Paired swaps in a nanobody against a bacterial DUF892 family protein

The target is a bacterial protein of the DUF892 family. The site comprises its N-terminal segment, an acidic stretch of helix, and a largely helical patch later in the chain.

Target sequence: MPLDIDSLTEYLNDHLGGAAGATDLLRRRLDEGRGNDELAELLAGIETHRTHLEELMAELGISHSVVRQTVGWVGERMAQLKLKGEALRDDGVRDLLELESLSIGVHGKQRLWLALAEIRGTHPALEALDLEWLIASGEEQQATVERHRLAAVRRAFANADG

Starting nanobody (VHH) sequence: QLQLVESGGGLVQPGGSLRLSCEASGSTFGIDVMAWYRQAPGKQRELVAWILSGGRFNYADSVKGRFTISRDNAKNTVYLQMNSLRPEDTAIYYCAAWQRVGSYVNEHWGKGTPVTVSS

Folding the sequences together gives this model.
């Protein structure tokens, strides 16, 4: 079965942009002292996933000269939530929307790995990719973000201590 | 129109070496990736090694340090040097190529060459 490499290239580039958004958000949060060891481990895990995607693109013969400056659909949604959060004066809701932006990012990344699993037999680079590990570790990343997001909901709306 | 022919298989003792060759002929433009797969009796075919036309390569973990893939683009030929062979390397070894035609990449397969590692 032939592989539509041009369409796949567009898809992979869109997701690469989303990974950059997620790492930038986490790095800023950690630099500002609003993180912990769990979020530092999350950042490292996302960076590892980004490295696997970049390696896959190189093995598929995708030139770095087509590496995009656009953020793609996932990154666009993350950016919209970030901008809305920055306009708010309520630090609790701003924090929640930041984590929701991160949630969109890790959810979109999970869709990437699941999509690649459907075509893994079409190219040796896809067959060699450890999709089982990527999917399992991505599920853990989603769970981590969800725990932090739900705690932020309580800080924003349900508790006077925040 | 692309045809792949493997050679160099055979019987070898554990610890021995073999060099497999795969020559591509016919419509050979646009071959971006060439690879070796193997299939042992009763098992699924598995990727062993692959190499891009630009020289980048990779290996399955089970063969790293023992097998070396190389490519002669002028002859459209890929090689697999197999050293320190073990009984678990016994399989039919298949050459494969991925050829880009327009927006698509098509896969092509050889008929395979048997390798038996036995004391």
């Amino acid at each position: 079965m032939p592989l539509d490499i041009d369409s796949l290239t567009e898809y992979l580039n869109d997701h690469l942009g989303g990974a950059a958004g997620a790492t930038d958000l986490l790095r800023r949060r950690l630099d500002e002292g609003r993180g912990n060891d769990e979020l530092a481990e999350l950042l490292a895990g996302i960076e590892t996933h980004r490295t696997h995607l970049e390696e896959l693109m190189a093995e598929l013969g995708i030139s770095h000269s087509v590496v995009r400056q656009t953020v793609g659909w996932v990154g666009e949604r993350m950016a919209q939530l970030k901008l809305k959060g920055e306009a708010l004066r309520d630090d609790g809701v701003r924090d929640l929307l930041e984590l929701e932006s991160l949630s969109i990012g890790v959810h979109g990344k999970q869709r990437l790995w699941l999509a690649l699993a459907e075509i893994r037999g079409t190219h040796p680079a896809l067959e060699a990719l450890d999709l089982e590990w990527l999917i399992a570790s991505g599920e853990e990343q989603q769970a981590t973000v969800e725990r932090h997001r739900l705690a932020a909901v309580r800080r924003a709306f349900a508790n006077a201590d925040g | 129109q692309l045809q792949l022919v493997e050679s160099g298989g055979g019987l070898v003792q554990p610890g021995g070496s073999l060099r497999l060759s795969c020559e591509a002929s016919g419509s050979t433009f646009g071959i971006d990736v060439m690879a070796w797969y193997r299939q042992a009796p009763g098992k699924q075919r598995e990727l062993v090694a692959w190499i891009l036309s630009g020289g980048r390569f990779n290996y399955a973990d089970s063969v790293k340090g023992r097998f070396t893939i190389s490519r002669d683009n002028a002859k459209n030929t890929v090689y697999l040097q197999m050293n320190s062979l073990r009984p678990e390397d016994t399989a039919i070894y298949y050459c494969a190529a991925w050829q880009r035609v327009g927006s698509y990449v098509n896969e092509h397969w050889g008929k395979g060459t048997p390798v038996t590692v036995s004391s």

Residues are numbered sequentially along each chain, not by an antibody scheme. All structures and outcomes here are computed rather than measured, and real binding may differ.

(1) Compared with the starting design, the binder carrying Val101Ile/Glu107Leu shows a large loss of predicted affinity. Beforehand, in CDR3, Val101 has no steady target contact and Glu107 only grazes target Met1, Gly121 and Thr122. The variant cannot be placed reliably on the target, and these sparse contacts do not explain why. Neither swap is kept.

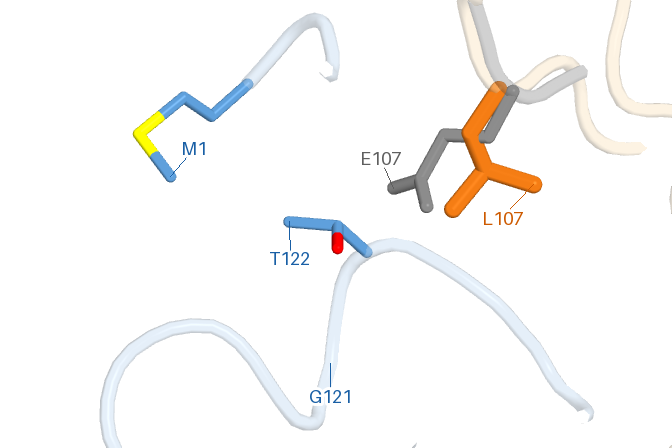
Glu107Leu near target Met1, Gly121 and Thr122, with the old side chain gray, the new one orange and target residues blue. The close-ups each come from a single predicted structure, whose polar contacts are dashed; the description keeps to bonds found in a majority of the models.

(2) Ser103Thr/Tyr104Phe yields a binder expected to grip the target far less firmly than the starting design. In CDR3, Ser103 hydrogen-bonds to target Asp6 and pairs backbone to backbone with target Ile5, while Tyr104 rests against target Pro2 and Asp4. No dependable pose emerges after the swaps. The added methyl group may crowd the backbone pairing, or the lost tyrosine hydroxyl may matter. Both are dropped.

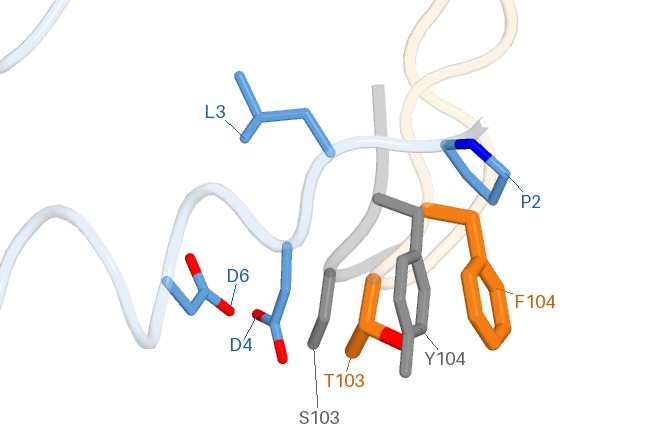
Ser103Thr/Tyr104Phe laid onto the earlier pose, with target Pro2, Leu3, Asp4 and Asp6.

(3) Checked in silico, Trp50Arg/Trp98Leu looks like a major downgrade from the starting design. Trp50 of CDR2 lies against target Glu59 and Pro124. Trp98 of CDR3 covers target His123 and Pro124 and hydrogen-bonds to the backbone of target Thr122. The variant has no well-defined placement, plausibly because both aromatic faces around the proline are gone. The starting design stands.

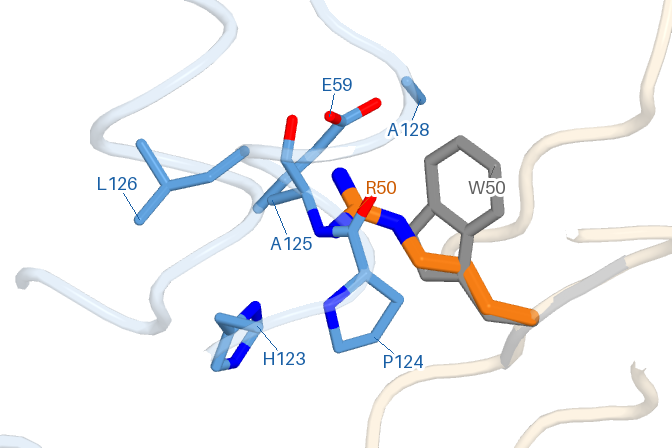
Trp50Arg laid onto the earlier pose, with target Glu59, His123, Pro124, Ala125 and Ala128.

(4) The Phe57Thr/Glu107Gln variant is predicted to associate with the target more readily than the starting design. Position 57 of CDR2 makes no lasting contact with either side chain. Gln107 hydrogen-bonds to the backbone of target Gly121 and Thr122, which the glutamate only brushes. An amide can donate to backbone carbonyls where a carboxylate cannot, although Thr57 may also contribute indirectly. This becomes the best design so far.

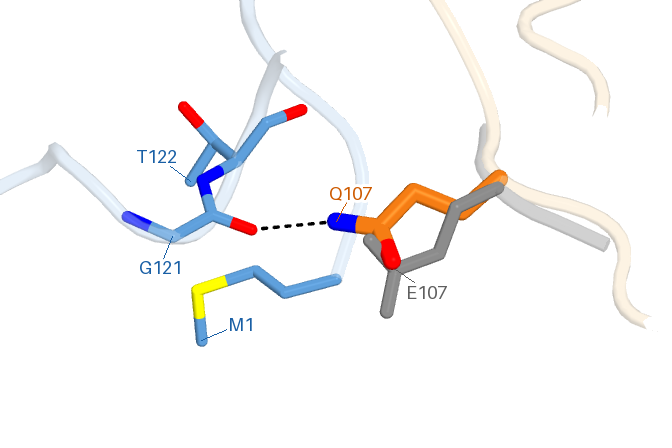
Glu107Gln beside target Met1, Gly121 and Thr122.

(5) Arg56Lys/Trp98His is computed to destabilize binding relative to variant 4. Lys56 in CDR2 preserves the salt bridge to target Glu59. His98 still meets target Pro124 but gives up target His123, and neither it nor binder Gln107 now bonds to the backbone of target Thr122. The smaller ring is the likelier cause, though it is not tested alone. Both swaps are discarded.

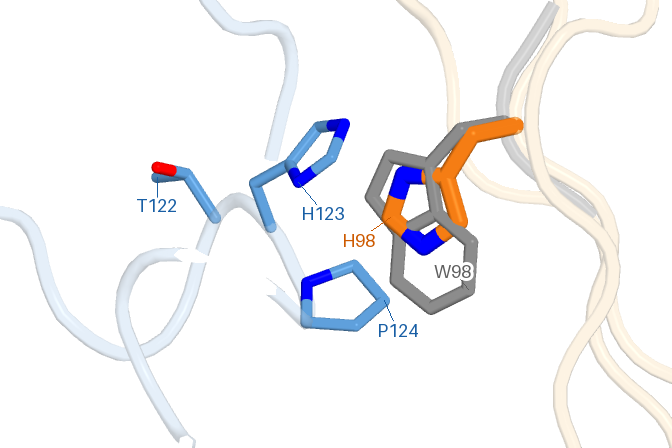
Trp98His beside target Thr122, His123 and Pro124.

(6) In comparison with variant 4, the binder carrying Trp50Phe/Asn58Tyr shows a gain in predicted affinity. In variant 4, Trp50 contacts target Pro124 and Ala128, and Asn58 scarcely reaches target Glu59. Now Phe50 sits against target Glu59, Pro124 and Ala125, while Tyr58 takes over target Ala128. The two CDR2 rings seem to cover this surface better, even though Gln107 loses its bond to target Thr122. Both swaps are carried forward.

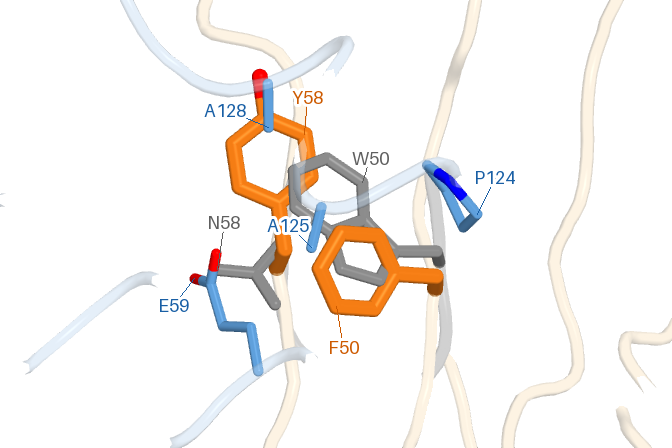
Trp50Phe/Asn58Tyr with target Glu59, Pro124, Ala125 and Ala128.

(7) Arg56Phe/Gln107Leu gives a binder modelled to hold the target far less firmly than variant 6, and is not kept. The swaps remove a positive side chain lying against target Glu59 and an amide bonded to the backbone of target Gly121. No reliable pose results. Both sites may prefer polar residues, and leucine at binder position 107 also accompanies the large loss in variant 1.

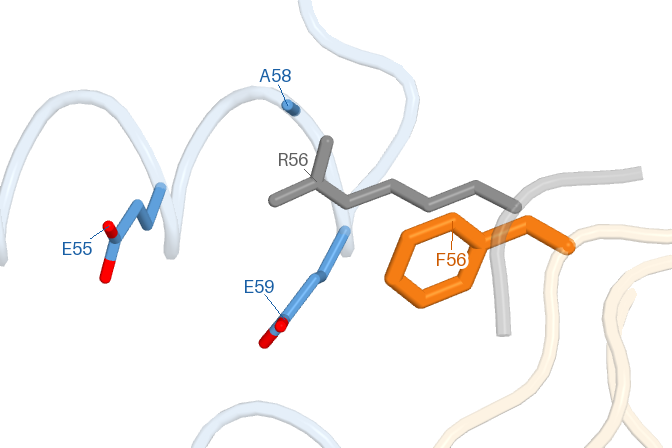
Arg56Phe near target Glu55, Ala58 and Glu59.

(8) In silico, Leu52Val/Asn106Tyr looks like an upgrade on variant 6. Val52 in CDR2 keeps the leucine's contact with target Glu59. In CDR3, Tyr106 settles against target Pro2, which the asparagine hardly meets, and Val33 of CDR1 gains contact with target His123. Aromatic rings pack well against proline, which may explain part of the gain. This is now the best design so far.

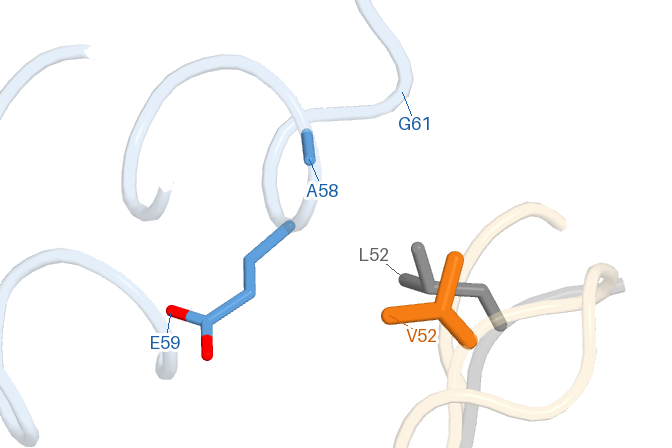
Leu52Val near target Ala58, Glu59 and Gly61.

(9) The Val105Gly/Tyr106Met variant is expected to associate less readily than variant 8. Gly105 retains the backbone hydrogen bond with target Leu3 but has no side chain to lay against target Ile5. Met106 still contacts target Pro2, while binder Val33 parts from target His123. Thinner nonpolar packing is a plausible cause, and neither swap is retained.

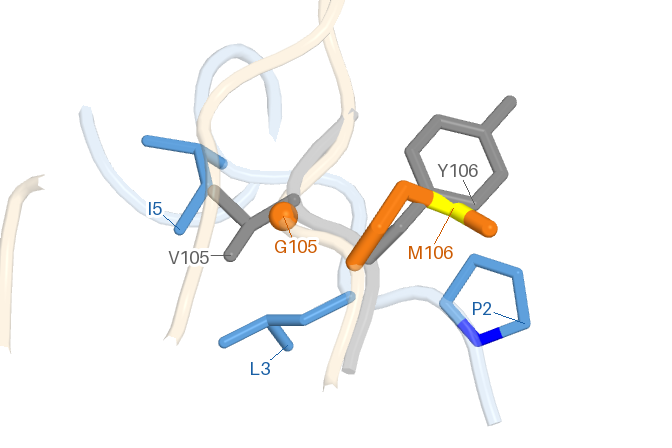
Val105Gly/Tyr106Met with target Pro2, Leu3 and Ile5.

(10) Arg56Glu/Tyr58Phe is predicted to be destabilizing for binding relative to variant 8. Phe58 touches target Ala128 as the tyrosine does, but Glu56 puts a negative charge beside target Glu59 in place of a positive one. Repulsion is the natural inference. The pair is set aside.

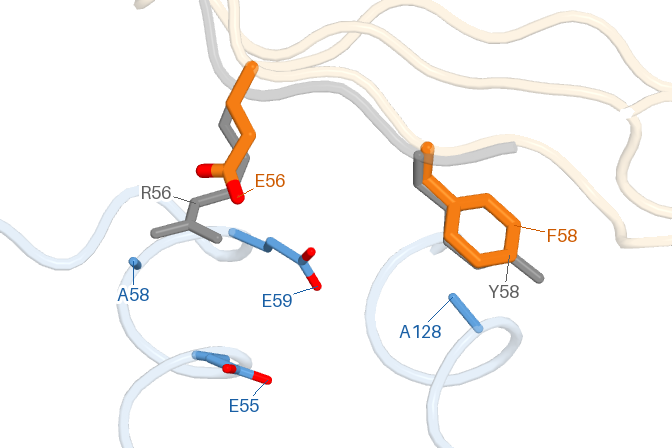
Arg56Glu/Tyr58Phe with target Glu55, Ala58, Glu59 and Ala128.

(11) Against variant 8, the binder carrying Tyr58Asn/Ser103Gly shows a large loss of computed affinity. Ser103's hydrogen bonds to target Ile5 and Asp6 disappear, and Gly103 merely skims target His52. Position 58 leaves target Ala128 and bonds to the backbone of target Gly121. Binder Val33 and Arg100 also lose their packing against target His123 and Ile5, respectively. The new partners suggest a shifted pose, perhaps because glycine loosens CDR3. Neither swap is kept.

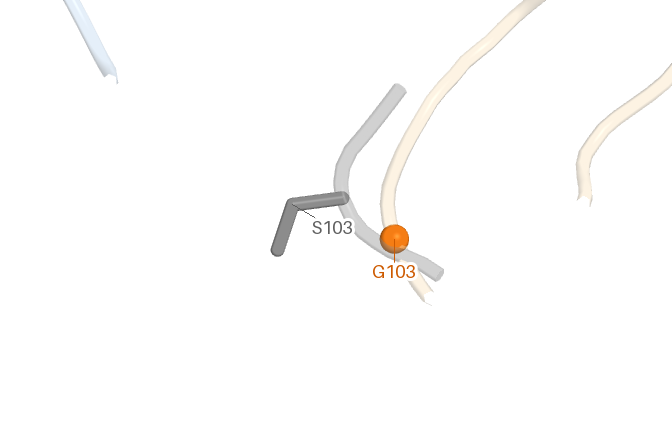
Ser103Gly, with the old binder laid onto the new pose and no target residue close enough to draw.

(12) Val52Ile/Tyr58Phe yields a binder predicted to grip about as firmly as variant 8, which remains the best design so far. Position 52 still contacts target Glu59, and position 58 target Ala128. The tyrosine hydroxyl therefore appears dispensable, which points to the charge reversal as the likely liability in variant 10.

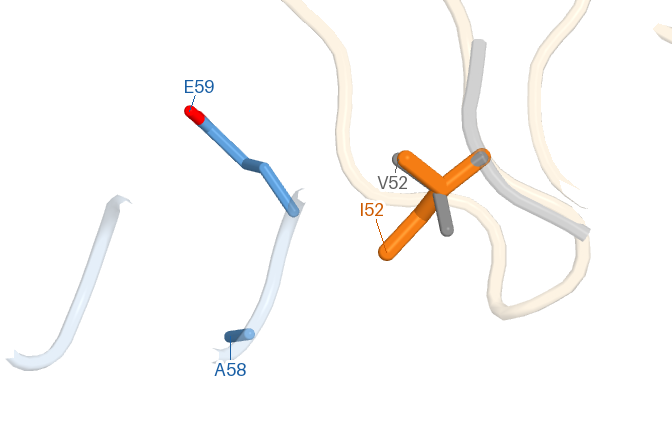
Val52Ile beside target Ala58 and Glu59.

(13) Assessed computationally, Tyr58Val/Gln107Ser looks about even with variant 8 and is not adopted. Val58 contacts target Glu59 in place of Ala128. Gln107 by now only brushes target Met1, Gly121 and Thr122, so little seems lost when Ser107 makes no stable contact.

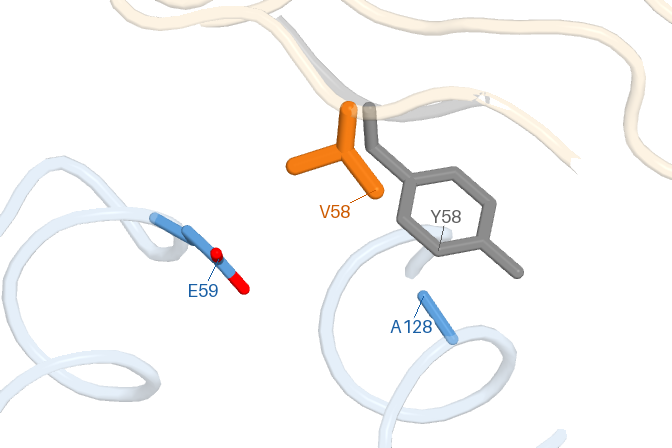
Tyr58Val with target Glu59 and Ala128.

(14) The Phe50Trp/Tyr106Asn variant is modelled to associate far less readily than variant 8. Trp50 meets the same target residues as the phenylalanine (Glu59, Pro124 and Ala125), but Asn106 nearly loses target Pro2. Binder Val52 separates from target Glu59, although binder Arg56 gains a salt bridge to it. Lost proline packing and crowding by the larger indole may both contribute. The swaps are dropped.

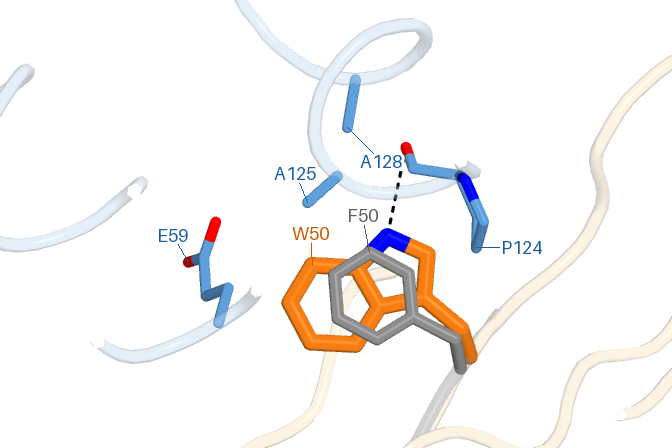
Phe50Trp with target Glu59, Pro124, Ala125 and Ala128.

(15) Phe50Trp/Val105Tyr is expected to destabilize binding relative to variant 8 and is not kept. Tyr105 retains the valine's contacts, adds packing against target Leu3 and His123, and hydrogen-bonds to the backbone of target Leu60. Binder Val33 and Tyr104 gain target Pro124 and Leu3, respectively. However, position 50 loses target Ala125, and Val52 again loses target Glu59. The extra contacts may fail to offset a disturbed CDR2, though either swap could be responsible.

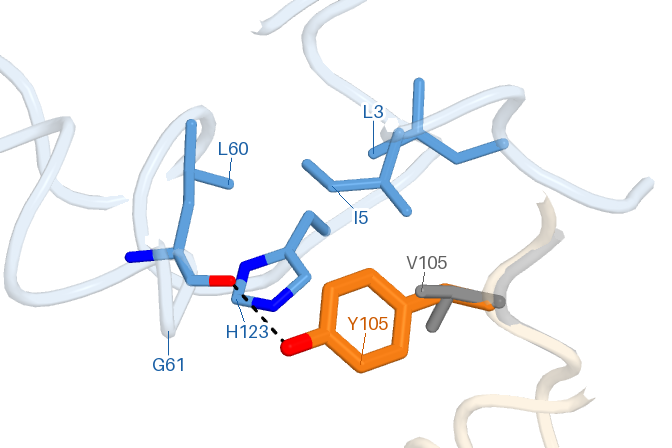
Val105Tyr with target Leu3, Ile5, Leu60, Gly61 and His123.

The best design overall is variant 8, which carries Trp50Phe/Leu52Val/Phe57Thr/Asn58Tyr/Asn106Tyr/Glu107Gln. It is predicted to bind far better than the starting design, through a confidently modelled interface.

Final sequence: QLQLVESGGGLVQPGGSLRLSCEASGSTFGIDVMAWYRQAPGKQRELVAFIVSGGRTYYADSVKGRFTISRDNAKNTVYLQMNSLRPEDTAIYYCAAWQRVGSYVYQHWGKGTPVTVSS

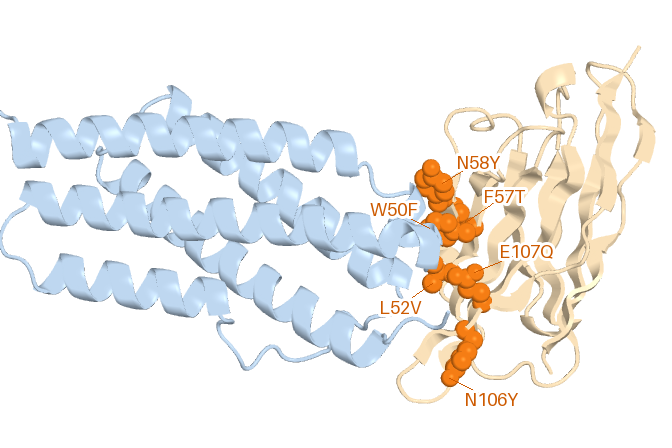
The final complex, with the target pale blue, the binder pale orange and side chains that differ from the start as orange spheres.

Because every variant pairs two swaps, preferences at single positions are inferred. Along the target's N-terminus, the predictions favor a CDR3 that pairs backbone to backbone through Ser103 and Val105. Ser103 and Arg100 supply polar partners for target Asp6, Val105 a compact nonpolar group for target Ile5, and Tyr104 and Tyr106 rings for target Pro2.

Around target Pro124, they favor binder Trp98 and the smaller aromatic Phe50, supported by framework Leu47, with binder Val33 on target His123 and framework Tyr37 bonded to target Glu127. Near target Glu59, they favor a positive residue at binder position 56 and valine or isoleucine at 52. Binder position 58 tolerates tyrosine, phenylalanine or valine, and 107 suits a neutral polar residue.

The predictions disfavor binders with an acid or phenylalanine at 56, leucine at 107, glycine at 105, a replacement for Ser103, Trp98 or Tyr106, or a return to tryptophan at 50.